Mutating a minibinder against a DUF4365 domain

A tryptophan on one of the target's loops marks this site, with a small patch of strands and a threonine-bearing loop nearby. The target is a DUF4365 domain-containing protein from Actinomycetota, and the binder was an 89-residue minibinder. The structures are predictions, and each verdict on binding was computed from them, not measured.

Target sequence: MMELLQRGYVTSVAATAGCTTEVIQNDSWGIDVQFVRPPVSATQCESMLWAQLKSTTQHTPDPQKEFFSYQFTKRQYFDHMVKYRTTGPKAVLIVMTVPQNQLEWTEVGHSGLFTKRACYWVHLEGETSEADRPTVRIPTKNIFDASALTEILDKLDRGESLRE

Starting binder: GKEFTVELKETLTVNGKTLEVTVPVSEKEDPDVMEKALEKVLKQLKKFVKENKTEGDDEKVLKRLIKRVIQRLWRQFMRFKKLMRELRQ

Predicted starting complex, target first:
């Protein structure tokens, strides 16, 4: 059920950024969704981003800390995220923090839908680990919202690294 | 059952000349094998652009055209793999 909550979150963020979301769920690649921003002119390419989606009930990151940790449950998920991709779209890990109590996942009122808590993103290309269950650090500033997705896609369109 | 195959196709046109690229894939195709196949296509596209561009052509535009061909081939591949999973369930 957390997967459905997260798909709703990222689909809503993507729509706000003018992107479609395609559910892929390819275990061989560890890719759960693809975001596509259509071109604005006939001479421009689509902008594309792949993502692995993970969720956790462990804690909400402290915004005063620069990073929080996420531990992969299986080595293969980490291995998919660190691969250099020469022809395929770049891929990011998106981790959603979720309350343990399912009834707290959403609040709805006249001002809108409030989904708890947040998705955070990181690009792990080129990282290494010898652990069977690698732990990675995710910048707490990397909240996955519409402006973040727009900036990611703009950087990729310019050929810029997401790690800068 | 039988293993399905398809040919993924795209074109690139530069100054009135067109290159058609074709990538044969099977439903059991490994994504890493697909990455290697598209690296070869990428080299082919770059060579074609170099041979057919003129001094008036914007290099950034030509790079984007190459990127579009590669992206479209990846999208065709992903759609084929999704269809095969749905048919096998």
């Amino acid at each position: 059920m957390m997967e459905l909550l997260q798909r709703g979150y990222v689909t809503s963020v993507a729509a706000t950024a003018g992107c479609t979301t395609e559910v892929i769920q390819n275990d061989s690649w560890g890719i759960d969704v693809q975001f596509v921003r259509p071109p604005v002119s006939a001479t421009q390419c689509e902008s594309m981003l792949w993502a692995q989606l993970k969720s956790t009930t462990q804690h909400t990151p402290d915004p005063q800390k620069e990073f929080f940790s996420y531990q992969f449950t299986k080595r293969q998920y980490f291995d998919h995220m660190v691969k250099y991709r020469t022809t395929g779209p770049k891929a990011v890990l998106i981790v959603m923090t979720v309350p343990q109590n399912q009834l707290e996942w959403t609040e709805v009122g006249h001002s809108g839908l409030f989904t708890k808590r947040a998705c955070y993103w990181v690009h792990l290309e080129g990282e290494t680990s010898e652990a069977d269950r690698p732990t990675v650090r995710i910048p707490t500033k990397n909240i996955f919202d519409a402006s973040a997705l727009t900036e990611i896609l703009d950087k990729l369109d310019r050929g810029e690294s997401l790690r800068e | 059952g039988k293993e399905f195959t398809v040919e993924l196709k795209e074109t690139l046109t530069v100054n009135g000349k067109t290159l058609e690229v074709t990538v044969p894939v099977s439903e059991k195709e490994d994504p890493d094998v697909m990455e290697k196949a598209l690296e070869k296509v990428l080299k082919q596209l770059k060579k074609f652009v170099k041979e057919n561009k003129t001094e008036g052509d914007d290099e950034k535009v030509l790079k984007r055209l190459i990127k579009r061909v590669i992206q479209r081939l990846w999208r065709q591949f992903m759609r084929f793999k999704k269809l095969m999973r749905e048919l096998r369930q």

The binder began with two helices against the target. From helix 1, E35 hydrogen-bonded to the target's T86–G88 loop. From helix 2, W74 lay against target W29, W50 and T87–P89, while R75 formed salt bridges with target E22 and E46. Each trial mutated the best design so far, the incumbent, and was compared with it.

The E35Y+R79F variant's predicted affinity sank below the incumbent's. On helix 1, Y35 reached target W50 and R85 but gave up most of glutamate's hydrogen bonding to T86–G88, and binder L38 and I70 came away from T87. A bulky ring probably suited that loop less than a carboxylate did. Position 79 on helix 2 had no lasting contact either way.

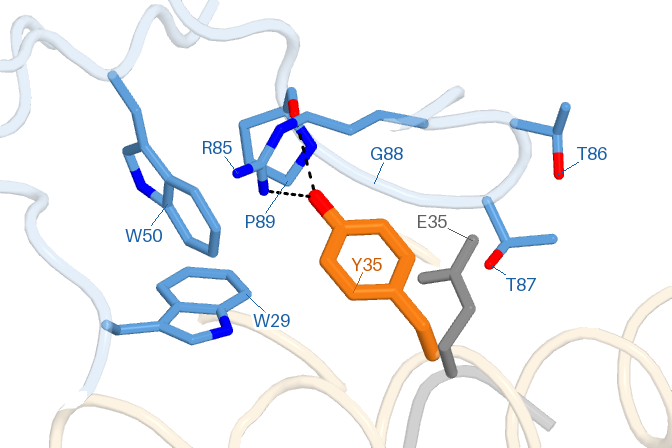
E35Y near target W50 and R85–P89, with the old side chain gray, the new one orange and target residues blue. The close-ups each come from a single predicted structure, whose polar contacts are dashed; a bond that most other predictions lack is treated as absent in the text.

Predicted binding went down sharply with L38R+Q71Y. L38 on helix 1 had rested against target T87, and Q71 on helix 2 had touched M48 and hydrogen-bonded to the E46 backbone. The variant could not be placed reliably, so neither mutation could be singled out.

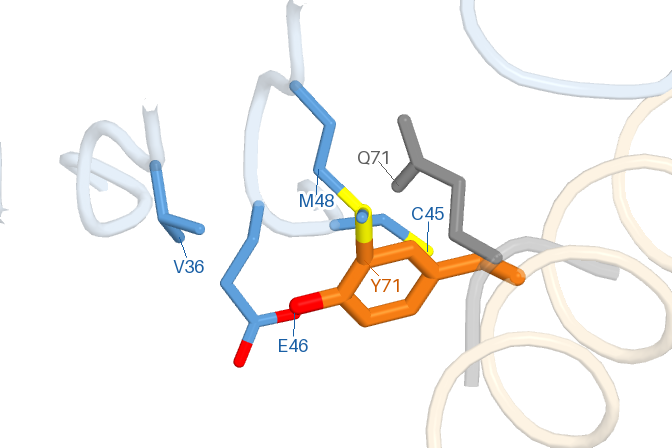
Q71Y beside target V36, C45, E46 and M48.

With Q71E+R75P, the binder was expected to bind far less tightly, and again no dependable complex emerged. The pair removed R75's positive charge from target E22 and E46 and added a negative one nearby. Proline probably also disturbed helix 2.

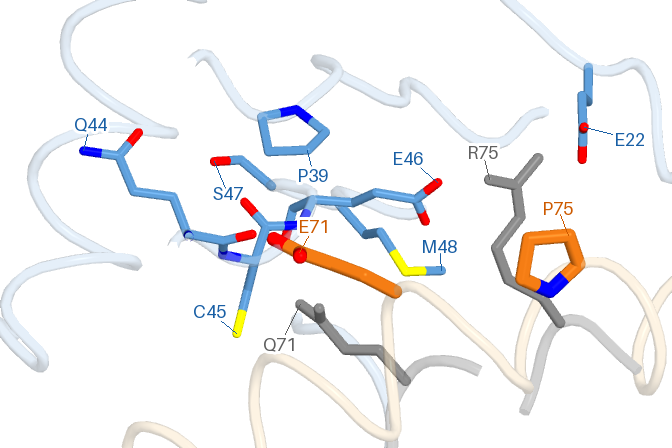
Q71E+R75P laid onto the earlier design's pose, near target E22, E46 and M48.

For modelled binding, W74Q+R85Y was strongly detrimental, leaving the binder's position uncertain. Glutamine could hardly replace the broad indole surface of W74 against target W50 and P89. That seemed the likelier cause, although binder R85 on helix 2 had also contributed, hydrogen-bonding to the target's I24 backbone.

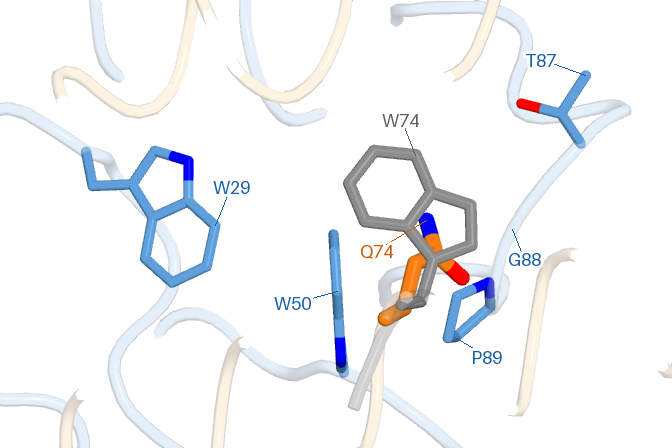
W74Q among target W29, W50 and T87–P89.

The E35D+R64N variant's predicted affinity rose above the incumbent's. D35 kept the hydrogen bonds to the target's T86–G88 backbone and now lay against its R85, suggesting that a shorter carboxylate fitted well. On helix 2, R64 had only grazed target T43 and C45, whereas N64 bonded to the T43 backbone and touched C45. Binder R85 also traded its I24 bond for a salt bridge with target D27. Either mutation could have helped, and both were carried forward.

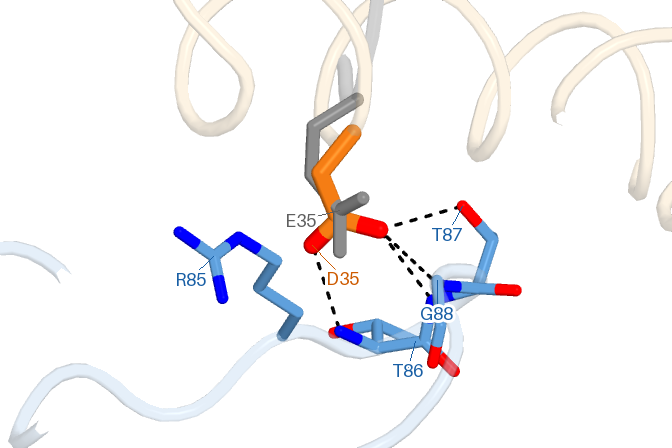
E35D against target R85, T86, T87 and G88.

Computed binding went down with E39K+K67P. On helix 1, K39 still touched target T86 but lost glutamate's hydrogen bond to it. P67 kept lysine's contact with target C45, though a proline, lacking a backbone NH, may have strained helix 2.

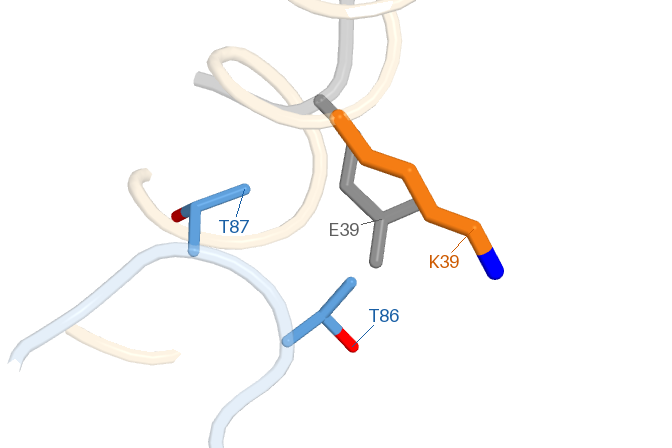
E39K beside target T86 and T87.

With Q71Y+W74V, the binder was expected to bind much less tightly. Y71 exchanged glutamine's backbone hydrogen bond for packing across target C45, E46, M48 and P89. V74 still reached target W50 and P89 but lost tryptophan's hold on T87 and G88, and binder D35 and E39 loosened from the same loop. Valine was probably too small, and its side chain cannot donate a hydrogen bond.

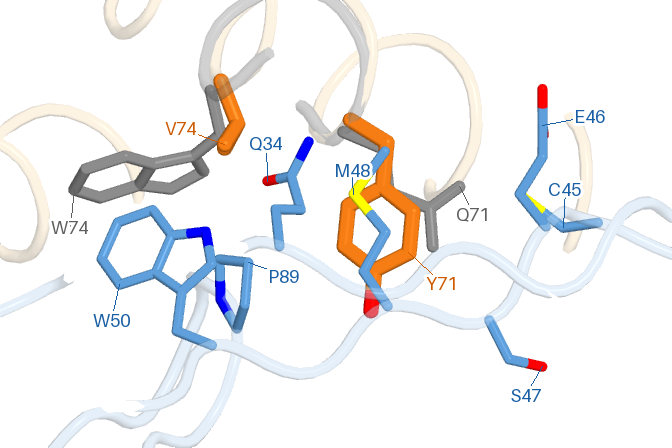
Q71Y+W74V near target C45, M48, W50 and P89.

For predicted binding, E3V+Q71Y was beneficial, and this variant became the incumbent. Position 3, in a binder loop, had no lasting target contact before or after. Y71 spread over target C45, M48 and P89, a largely nonpolar patch suited to a ring, and neighbouring R72 gained a salt bridge with target E46. Binder N64 lost its contacts, and D35 its bond to G88. Tyrosine was the likelier contributor, which suggested that its earlier partners, L38R and W74V, had caused those losses.

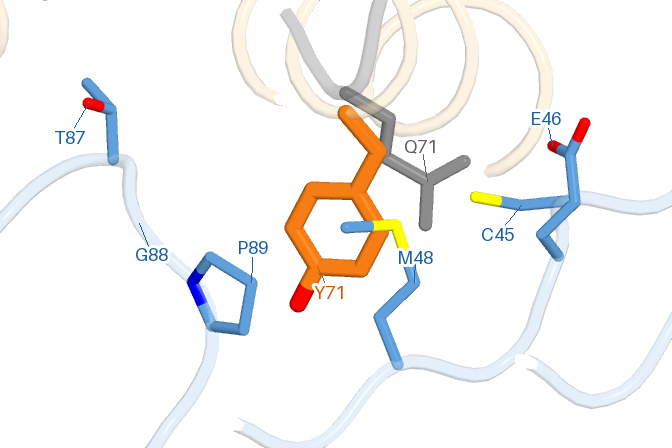
Q71Y over target C45, M48 and P89.

The Y71S+R72K variant's predicted affinity fell far below the incumbent's, with no trustworthy arrangement of the complex. Serine was presumably too small to cover target C45, M48 and P89. Lysine retained the charge at 72, but whether it could still pair with target E46 was unknown.

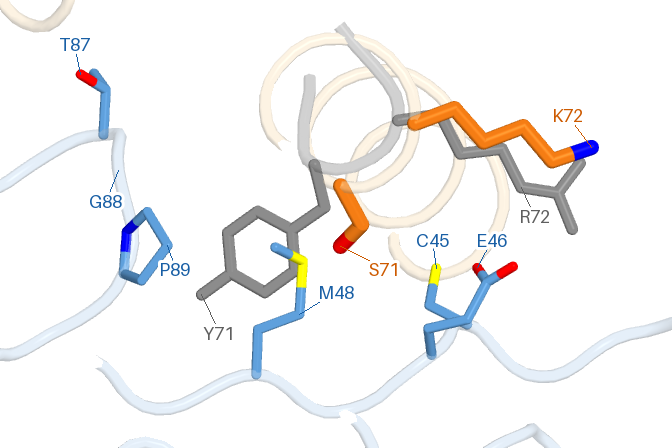
Y71S+R72K near target C45, E46, M48 and P89.

Modelled binding went down with V61L+R72N. On helix 2, leucine touched target T43 just as valine had. The shorter, neutral N72 only brushed target E46, and binder R75 lost its salt bridge with E22. Weaker charge pairing was the more plausible explanation.

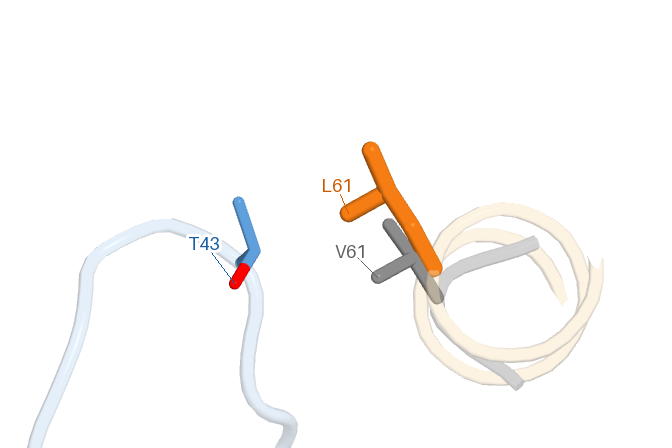
V61L beside target T43.

With Y71V+R72H, the binder was expected to bind far less tightly and could not be docked convincingly. The ring over target M48 and the arginine paired with E46 went together. Valine's short reach and histidine's mostly neutral state could each have mattered.

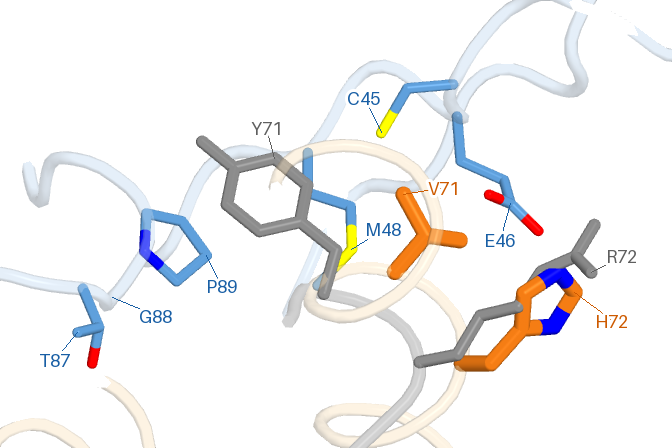
Y71V+R72H laid onto the earlier design's pose, near target C45, E46, M48 and P89.

For computed binding, P31L+R85K was beneficial, and both mutations were kept. On helix 1, P31 had touched only target W29, while L31 also reached W50 and R85, plausibly filling a hydrophobic gap. Binder K85 preserved the arginine's hydrogen bond to the target's Q25 backbone and formed a salt bridge with D27. Binder W74 also regained contact with T87, and K81 settled against W29. The credit could not be divided.

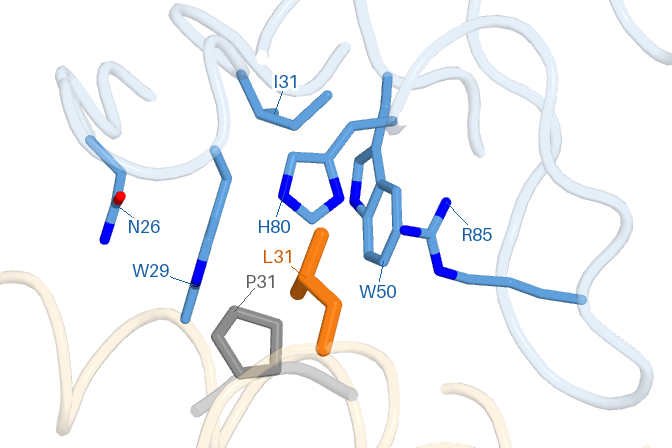
P31L among target W29, W50, H80 and R85.

The L31I+K81V variant's predicted affinity stayed about level with the incumbent's, so it was not adopted. Isoleucine at 31 kept target W29 and R85 and exchanged W50 for H80. On helix 2, V81 lay against W29 as lysine had. Both positions seemed to need mainly an aliphatic surface.

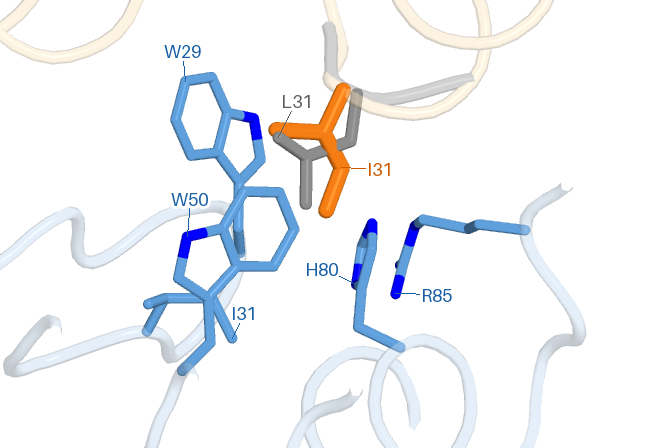
L31I among target W29, W50, H80 and R85.

Predicted binding went down with E39Q+Y71M. Q39 kept the hydrogen bond to target T86, and M71 touched the same C45, M48 and P89 as tyrosine, though binder R75 lost its salt bridge with E46. The contacts only partly explained the drop; the charge at 39 or the rigid ring at 71 may have counted.

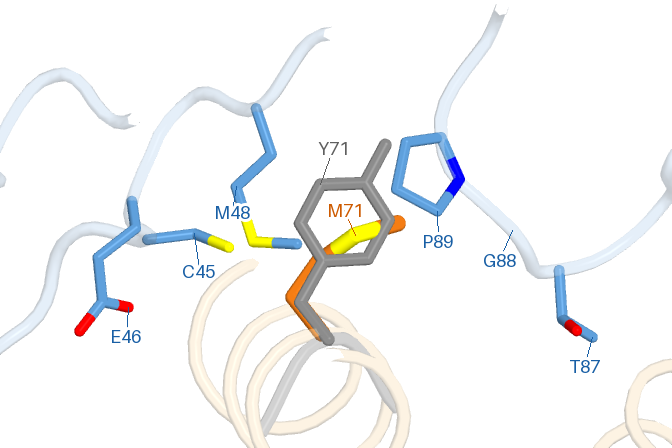
Y71M near target C45, E46, M48 and P89.

With L31I+D35Y, the binder was expected to bind much less tightly. Y35 touched target T87 but made none of aspartate's hydrogen bonds, and the binder's I31 reached only W50. Binder D32, L38 and E39 also lost packing contacts. Since L31I had been tolerated alongside K81V, the tyrosine had probably displaced helix 1.

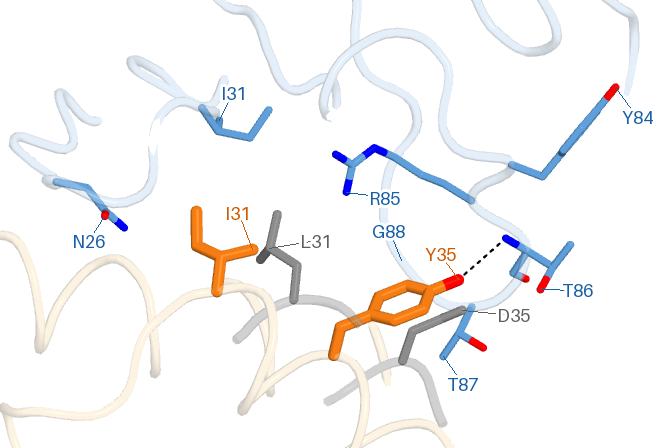
L31I+D35Y near target N26 and R85–G88.

The best design carried E3V+P31L+E35D+R64N+Q71Y+R85K. Its interface was confidently modelled, and its predicted binding was far better than at the start.

Final binder: GKVFTVELKETLTVNGKTLEVTVPVSEKEDLDVMDKALEKVLKQLKKFVKENKTEGDDEKVLKNLIKRVIYRLWRQFMRFKKLMKELRQ

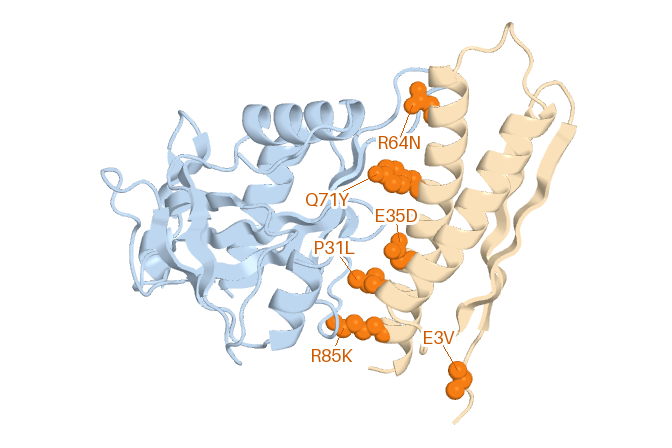
The final complex, with the target pale blue, the binder pale orange and side chains that differ from the start as orange spheres.

Because mutations came in pairs, the lessons remain inferences. The predictions favor a hydrophobic core of binder W74 against target W50 and T87–P89, Y71 over C45, M48 and P89, and leucine or isoleucine at 31 beside W29, which binder F77 and M78 also cover. At the target's T86–G88 loop, they favor a carboxylate at 35, aspartate in the best design, supported by L38 and E39. Arginines at 72 and 75 suit the target's acidic E46 and E22, and lysine at 85 suits its D27. The models argue against tyrosine at 35, smaller side chains at 74, serine or valine at 71, loss of those positive charges, and proline within helix 2.